# Side-chain substitutions in a nanobody directed at a phage tail assembly chaperone

The target is a phage tail assembly chaperone from Wielerella bovis, possibly a single domain of it: MMSKLKLNPNATFKLVVNIPVIGGEPEPVELECKTRGIKEMQALYDRLPNETALSILSDVAVGWNLAEAFTPQNFALLLDNYPKAAMVIFNAYDAEIYNEREKN

The starting binder is a nanobody of 122 residues: EVQLQASGGGFVQPGGSLRLSCAASGSTDNIFAIGWFRQAPGKEREFVSAILLGVRSYSYYADSVKGRFTISRDNSKNTVYLQMNSLRAEDTATYYCAPLSLPSPGFFYDYWGQGTQVTVSS

Predicted complex (target, then binder):
Amino acid sequence: MMSKLKLNPNATFKLVVNIPVIGGEPEPVELECKTRGIKEMQALYDRLPNETALSILSDVAVGWNLAEAFTPQNFALLLDNYPKAAMVIFNAYDAEIYNEREKN
Amino acid sequence: EVQLQASGGGFVQPGGSLRLSCAASGSTDNIFAIGWFRQAPGKEREFVSAILLGVRSYSYYADSVKGRFTISRDNSKNTVYLQMNSLRAEDTATYYCAPLSLPSPGFFYDYWGQGTQVTVSS
């Protein structure tokens, strides 16, 4: 039986992240994220010493399921209004690319 | 907020070893990584090594130190270490640790602190 694996994966994938909310339960947000292979992830890590979280994650997220439109200004506002959002998004993205959340 | 304090520098002969410590006070929940940088007199700041603070531990190095330096993190402590082996005269510098890629463009912390001096000399 032939494998269903695509040699060239989809350009993006959906990632659910749980954003901490002050005084409440974490709120799930579905992001549309850019697919990266190992070499592209290494290039992303090389940017960390010289770039902000906003700059890095603006090259990761390409959409979301929030009511507000996905724009650079609104993404910056998310990261500013939710102090743990950047770390949560980056960790979830990194774990998903390397499949570290789930071992089969 | 997080404050980082580098320590462990000293005088060492070429080929020797030192271990630097970067102690964090406060929460590291809002930073992607902790990095080591160095600056010799009259030179620009140079990236040395970094370690990711997330679920997956990943370390990376400047080409000039690959194979000689090892960065690590104690899971039970807010402390990152830089093990420096096979030291050379060109490694002489003040070493600083700093958080990488903060969530906001407005920094509230002094990431260059006092640093710790490493001097490699015969």

The site is largely helical. At the outset, the binder's CDR1 sets Phe32 against a hydrophobic patch that includes target Leu48, Met87 and Phe90, while its Asp29 forms a salt bridge with target Lys84. CDR2 gathers around target Tyr45 and reaches Asp94 and Tyr98, and CDR3 follows the target from Leu48 to Ala53. Numbering runs sequentially along each chain, without an antibody scheme.

All structures, and all judgements of whether binding rises, falls or holds, are computed rather than measured. Each round makes substitutions in the best binder so far, called the reference, and is compared with it.

## Round 1: Asn30→Glu/Phe32→Trp/Arg56→Tyr

These substitutions give a binder likely on par with the reference, which is retained. The nanobody sits differently: Glu30 rests on target Met87, and Trp32 keeps target Leu48 and Phe90 but loses the rest of the patch. Tyr56 gives up the arginine's salt bridge to target Asp94, while still touching Tyr98 and gaining a backbone hydrogen bond to Asn99. Gains and losses may cancel.

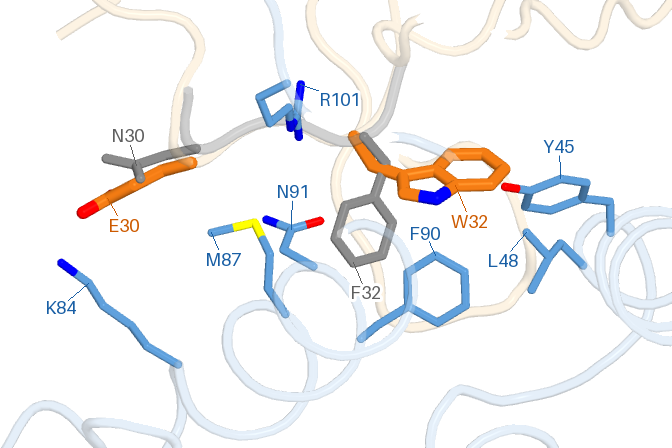
Phe32→Trp and Asn30→Glu (old side chains gray, new orange) near target Leu48, Met87 and Phe90 (blue), with the old binder laid onto the new pose. Only one of the repeated predictions is pictured each time, with dashes for its possible hydrogen bonds; the text counts only contacts that most of the models share.

## Round 2: Asp29→Leu/Tyr58→Asn/Ser101→Asn

Here the prediction is reduced binding, and the reference stands. The variant cannot be placed reliably, so only the old contacts offer clues. Leucine cannot reproduce the salt bridge from Asp29 to target Lys84, Asn58 lacks the ring that lay against target Tyr45, and Asn101 may disturb the serine's hydrogen bonds to target Leu48 and Glu51.

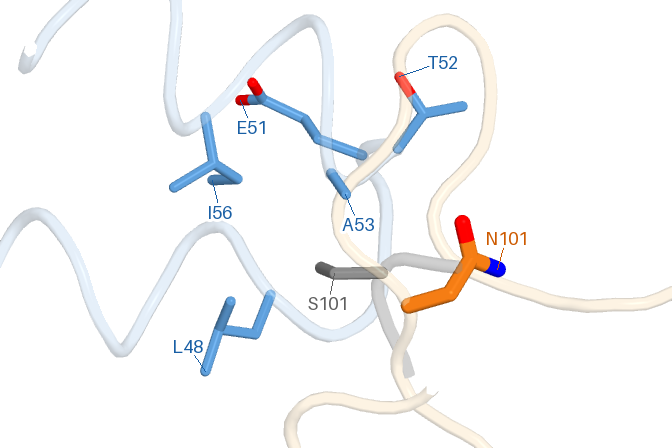
Ser101→Asn near target Leu48 and Glu51, with the variant laid onto the earlier pose.

## Round 3: Ile31→Lys

The predicted effect of Ile31→Lys is a reduction in binding, so it is dropped. The isoleucine only grazes target Met87, and the variant has no dependable placement. So marginal a contact does not explain the loss.

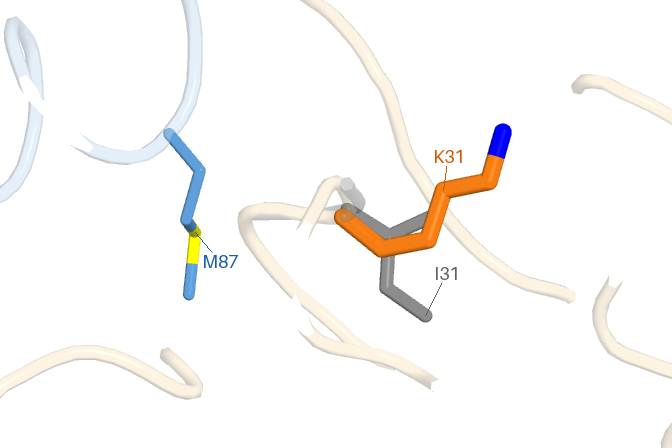
Ile31→Lys beside target Met87, with the variant laid onto the earlier pose.

## Round 4: Gly54→Tyr

With Gly54→Tyr, the computed affinity falls, and the glycine stays. It lies just within reach of target Asn91, where a bulky ring may not fit, although the variant's position is too uncertain to confirm this.

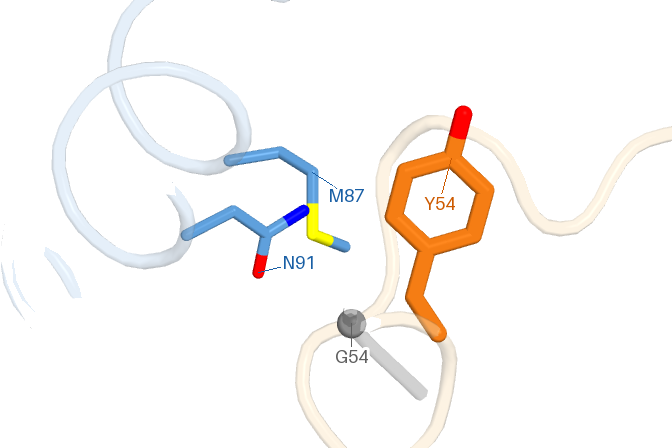
Gly54→Tyr near target Met87 and Asn91.

## Round 5: Thr28→Ser/Leu52→Glu/Leu102→Gln

This variant shows greatly reduced binding in the prediction and is discarded. No trustworthy complex emerges. In the reference, Thr28 merely brushes target Met87, Leu52 lies against target Tyr45 and Phe90, and Leu102 shares a backbone hydrogen bond with target Ala53. Replacing both leucines with polar residues beside a hydrophobic surface is plausibly costly, but their effects cannot be separated.

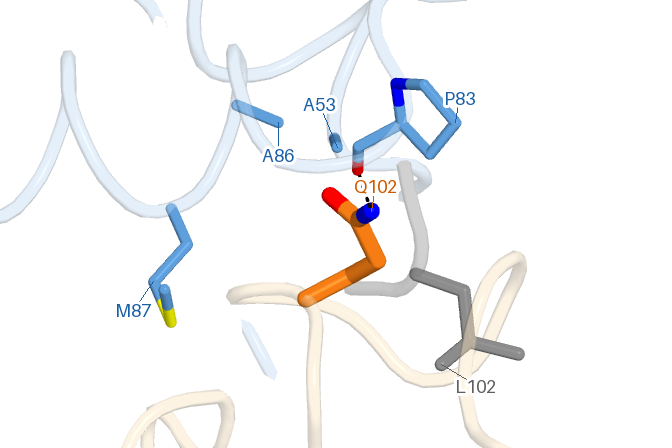
Leu102→Gln near target Ala53, Ala86 and Met87.

## Round 6: Asn30→Asp

When Asn30→Asp is introduced, the modelled complex is tighter, and it becomes the reference. The asparagine only skims target Pro83, Lys84 and Met87, whereas aspartate, nearly identical in shape but charged, forms a salt bridge with Lys84. This probably drives the gain, although the binder also shifts: its Tyr58 gains a hydrogen bond to target Asp46, and its Phe32 leaves target Ala53 and Ala86.

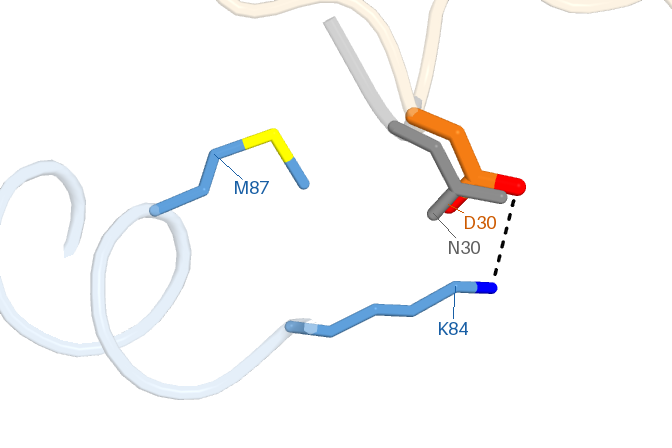
Asn30→Asp near target Lys84 and Met87, with the old binder laid onto the new pose.

## Round 7: Arg56→Lys/Phe107→Leu

This pair likely makes a far poorer binder than the reference and is not kept. Arg56 now rests on target Tyr98, Phe107 has no stable contact, and the variant cannot be positioned with confidence. These contacts neither explain so large a loss nor assign it to either substitution.

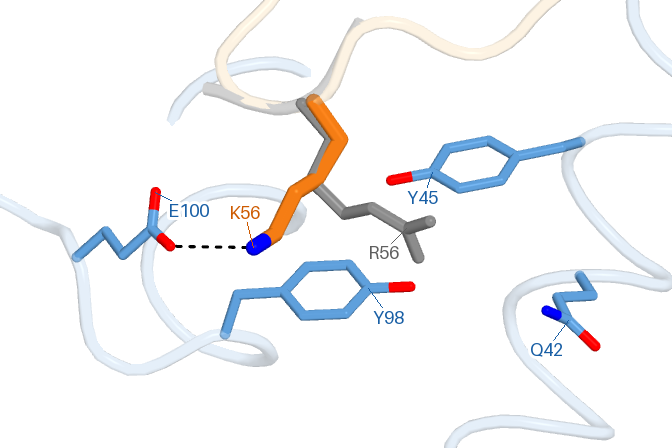
Arg56→Lys near target Tyr45, Tyr98 and Glu100.

## Round 8: Gly54→Thr/Pro105→Asp

Prediction has this pair enhancing binding, and both substitutions are carried forward. Thr54 reaches target Phe90, which the glycine did not, suggesting room for a small side chain where tyrosine fared poorly. Asp105 just meets target Thr52, and binder Phe107 settles against target Pro49. Neither substitution can be credited alone.

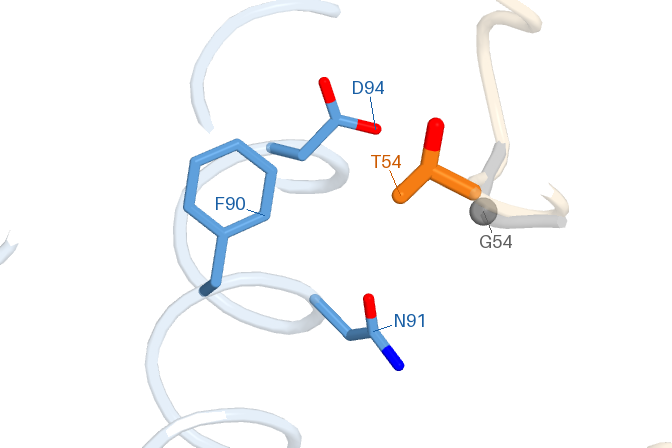
Gly54→Thr near target Phe90, Asn91 and Asp94.

## Round 9: Phe32→Met/Tyr58→Phe/Asp105→Asn

Judged against the reference, the computed effect is a reduction in binding, and the variant is set aside. Met32 keeps target Met87 and Phe90 but loses Leu48. Phe58 still lies on target Tyr45 but lacks the hydroxyl to bond with Asp46, while position 105 remains peripheral. Binder Thr54 and Leu102 also leave target Phe90, so poorer coverage of the hydrophobic patch may contribute.

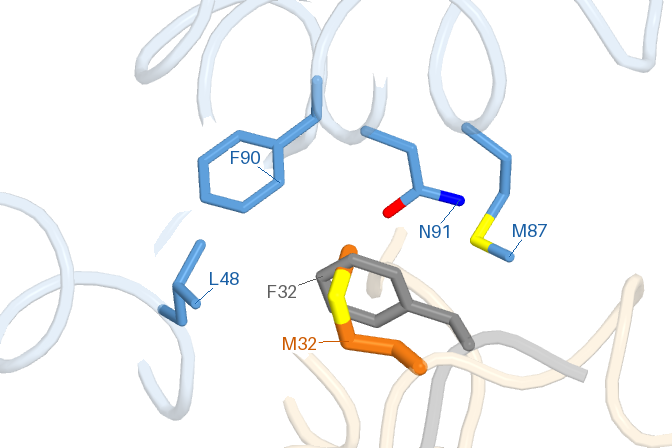
Phe32→Met near target Leu48, Met87 and Phe90.

## Round 10: Thr28→Ile/Val55→Thr/Pro103→Leu

With these substitutions the predicted affinity rises, giving a new reference. Val55 lay against target Ala95 and Glu100; threonine, similar in shape but bearing a hydroxyl, bonds to target Asp94 through both side chain and backbone and touches Tyr98. Leu103 reaches target Pro83, and binder Ser104 gains a backbone hydrogen bond to target Ala53. Position 28 makes no lasting contact before or after, so the other substitutions are the likelier contributors.

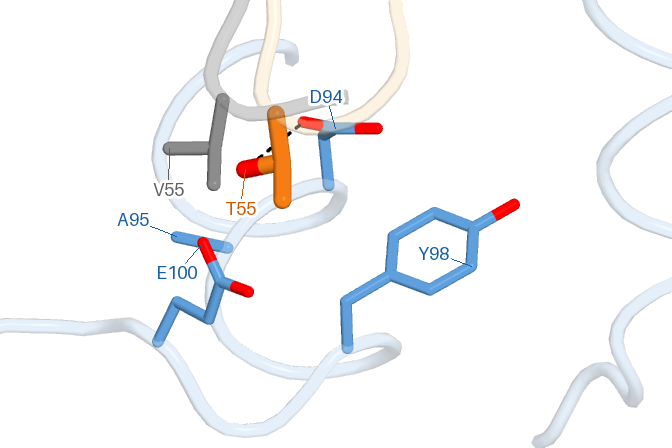
Val55→Thr near target Asp94, Ala95, Tyr98 and Glu100.

## Round 11: Phe32→His/Thr55→Gly

This variant shows much weaker modelled binding and is abandoned. The smaller, more polar His32 keeps target Met87 but loses Leu48 and Phe90, while Gly55 forfeits the hydrogen bonds to target Asp94 and the contact with Tyr98. A new salt bridge from binder Arg56 to target Glu100 apparently cannot compensate.

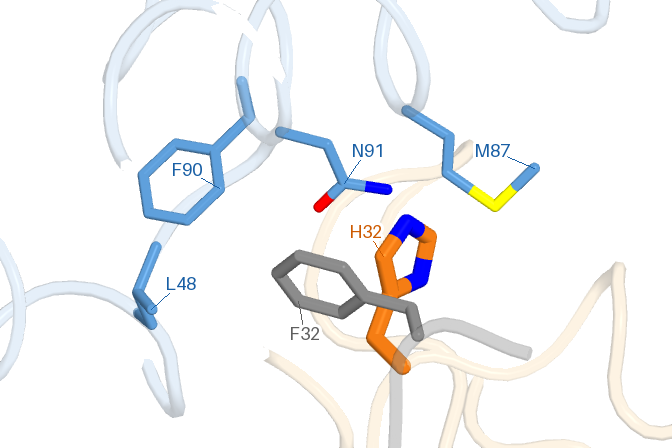
Phe32→His near target Leu48, Met87 and Phe90.

## Round 12: Thr54→Pro/Leu102→Val

When this pair is introduced, the predicted complex is far weaker, and the reference is unchanged. Leu102 has by now settled among target Ala53, Ala86, Met87 and Phe90, whereas the shorter valine scarcely reaches Met87. Pro54 loses target Phe90 and Asp94 and may distort CDR2, since neighbouring Thr55 also loses its backbone bond to Asp94.

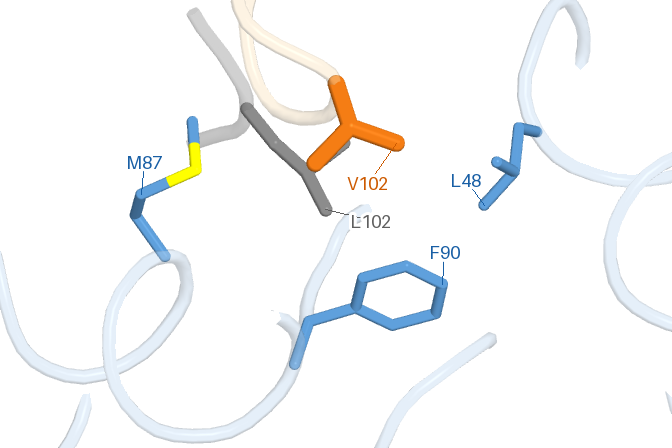
Leu102→Val near target Leu48, Met87 and Phe90, with the old binder laid onto the new pose.

## Round 13: Leu102→Ala

Leu102→Ala likely yields a far poorer binder, so the leucine stays. Alanine holds none of the leucine's contacts, and in CDR2 binder Thr54 and Thr55 loosen their hold on target Asp94 and Tyr98. This isolated change suggests that the leucine anchors the wider interface, consistent with the earlier variants carrying glutamine or valine.

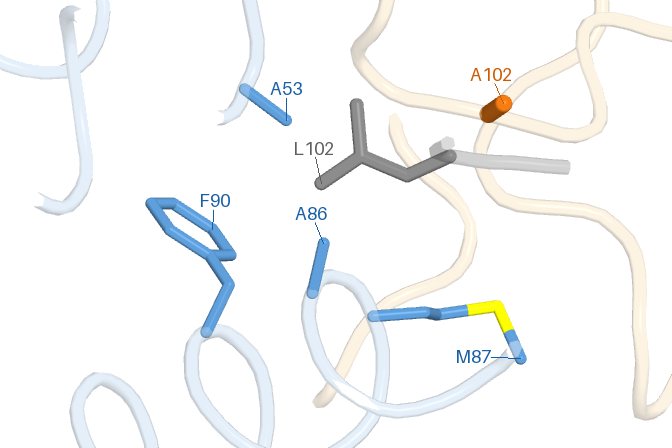
Leu102→Ala near target Ala53, Ala86, Met87 and Phe90.

## Round 14: Phe32→Gly

The prediction for Phe32→Gly is sharply reduced binding, and it is not adopted. Without the ring, contact with target Leu48 and Phe90 disappears and Met87 is only grazed. CDR3 also loses contacts with target Ala53 and Ala86. A large hydrophobic side chain seems necessary here, which fits the results for variants carrying tryptophan, methionine and histidine.

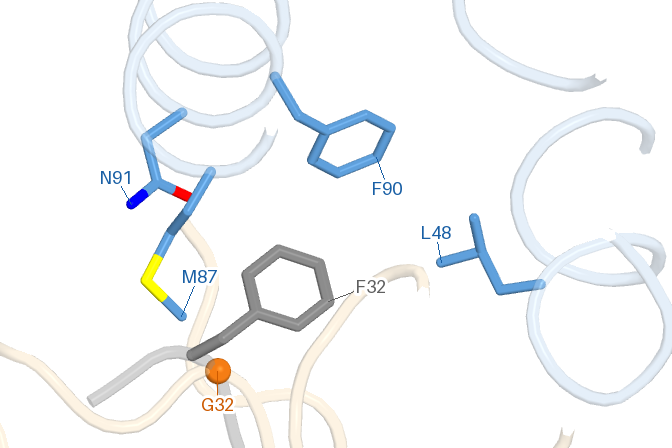
Phe32→Gly near target Leu48, Met87 and Phe90.

## Round 15: Ser104→Asn

The modelled effect of Ser104→Asn is a reduction in binding, leaving the reference in place. Serine touches target Leu79 and makes backbone hydrogen bonds with Ala53 and Leu54, whereas asparagine pairs with target Thr52 instead. Binder Leu102 and Leu103 lose target Met87 and Pro83, respectively. A larger polar side chain may suit this nonpolar corner poorly and displace the loop.

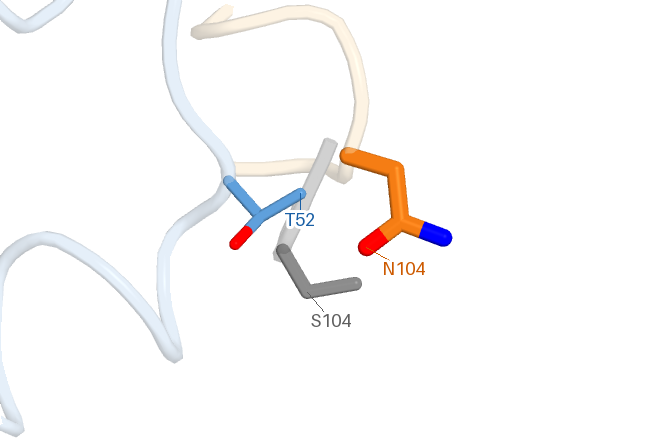
Ser104→Asn beside target Thr52, with the old binder laid onto the new pose.

## Round 16: Ser104→Ile

With Ser104→Ile, the computed affinity rises, and the variant becomes the reference. Isoleucine preserves the backbone bonds to target Ala53 and Leu54 while nestling against Leu54, Ala76, Leu79 and Asp80. Binder Phe107 also regains target Pro49. The contrast with similarly sized asparagine suggests that hydrophobic character matters more here than bulk alone.

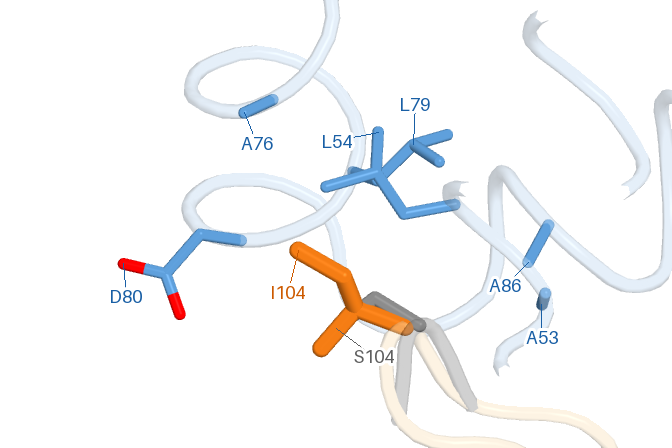
Ser104→Ile among target Ala53, Leu54, Ala76, Leu79 and Asp80.

## Round 17: Asp30→Trp/Leu103→Phe/Asp105→Ser

This variant shows greatly reduced predicted binding and is not retained. Trp30 spreads over target Pro20, Lys84, Met87 and Val88 but sacrifices the salt bridge to Lys84. Phe103 leaves target Pro83, Ser105 stays marginal, and binder Leu102 loses target Met87. The added aromatic surface apparently fails to offset these losses, though no single cause is isolated.

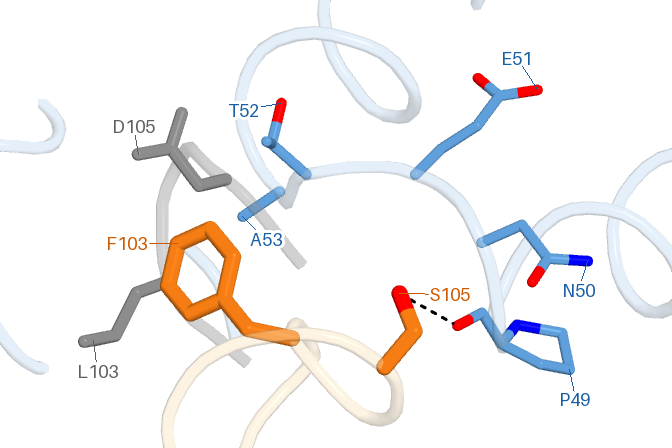
Leu103→Phe and Asp105→Ser near target Glu51, Thr52 and Ala53, with the old binder laid onto the new pose.

## Round 18: Ala33→Gly/Arg56→Lys

When this pair is introduced, the modelled complex is tighter, and both substitutions are kept. Lys56 retains the arginine's contact with target Tyr98 and adds a backbone hydrogen bond to Tyr45, which binder Thr54 now also bonds to and rests against. Position 33 has no steady contact, so any effect of glycine is probably indirect. Lysine also appeared in round 7, which suggests that the loss there reflected Phe107→Leu or the different background.

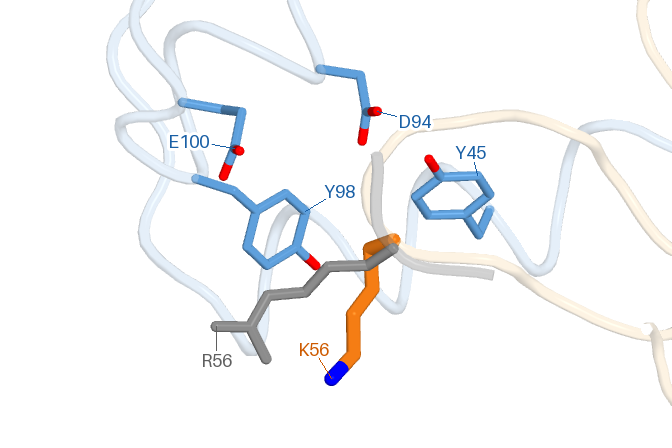
Arg56→Lys near target Tyr45, Asp94, Tyr98 and Glu100.

## The final design

The design from round 18 is the best overall, with a confidently modelled interface and far better predicted binding than the starting nanobody. It carries Thr28→Ile/Asn30→Asp/Ala33→Gly/Gly54→Thr/Val55→Thr/Arg56→Lys/Pro103→Leu/Ser104→Ile/Pro105→Asp.

Its sequence is: EVQLQASGGGFVQPGGSLRLSCAASGSIDDIFGIGWFRQAPGKEREFVSAILLTTKSYSYYADSVKGRFTISRDNSKNTVYLQMNSLRAEDTATYYCAPLSLLIDGFFYDYWGQGTQVTVSS

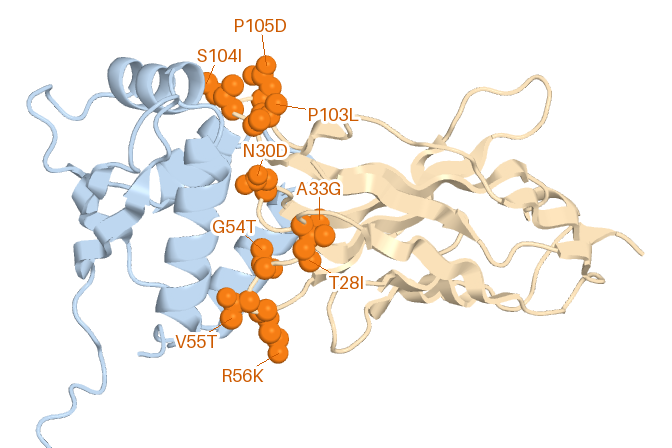
The final complex, with the target pale blue, the binder pale orange and side chains that differ from the start as orange spheres.

## What the target asks of a binder

The predictions favor large hydrophobic side chains over target Met87 and Phe90, supplied by binder Phe32 and Leu102; stripping back either alone is very costly. Beside them, isoleucine suits binder position 104, covering target Ala76 and Leu79 while its backbone pairs with Ala53 and Leu54.

Around this core, the predictions favor compact polar residues, notably Asp30 opposite target Lys84. With less certainty, because they arrived in combinations, they also favor Thr54 against target Tyr45 and Phe90, Thr55 bonding to target Asp94, and Lys56 beside target Tyr98. Binder Leu52, Tyr58 and Tyr60 complete the surroundings of target Tyr45, and binder Phe107 covers target Leu48 and Pro49.

The same predictions argue against small or polar residues at binder positions 32 and 102, and against lysine at 31, tyrosine at 54 and asparagine at 104. Proline at 54, glycine at 55 and tryptophan at 30 are also suspect, although each was tried only alongside other substitutions.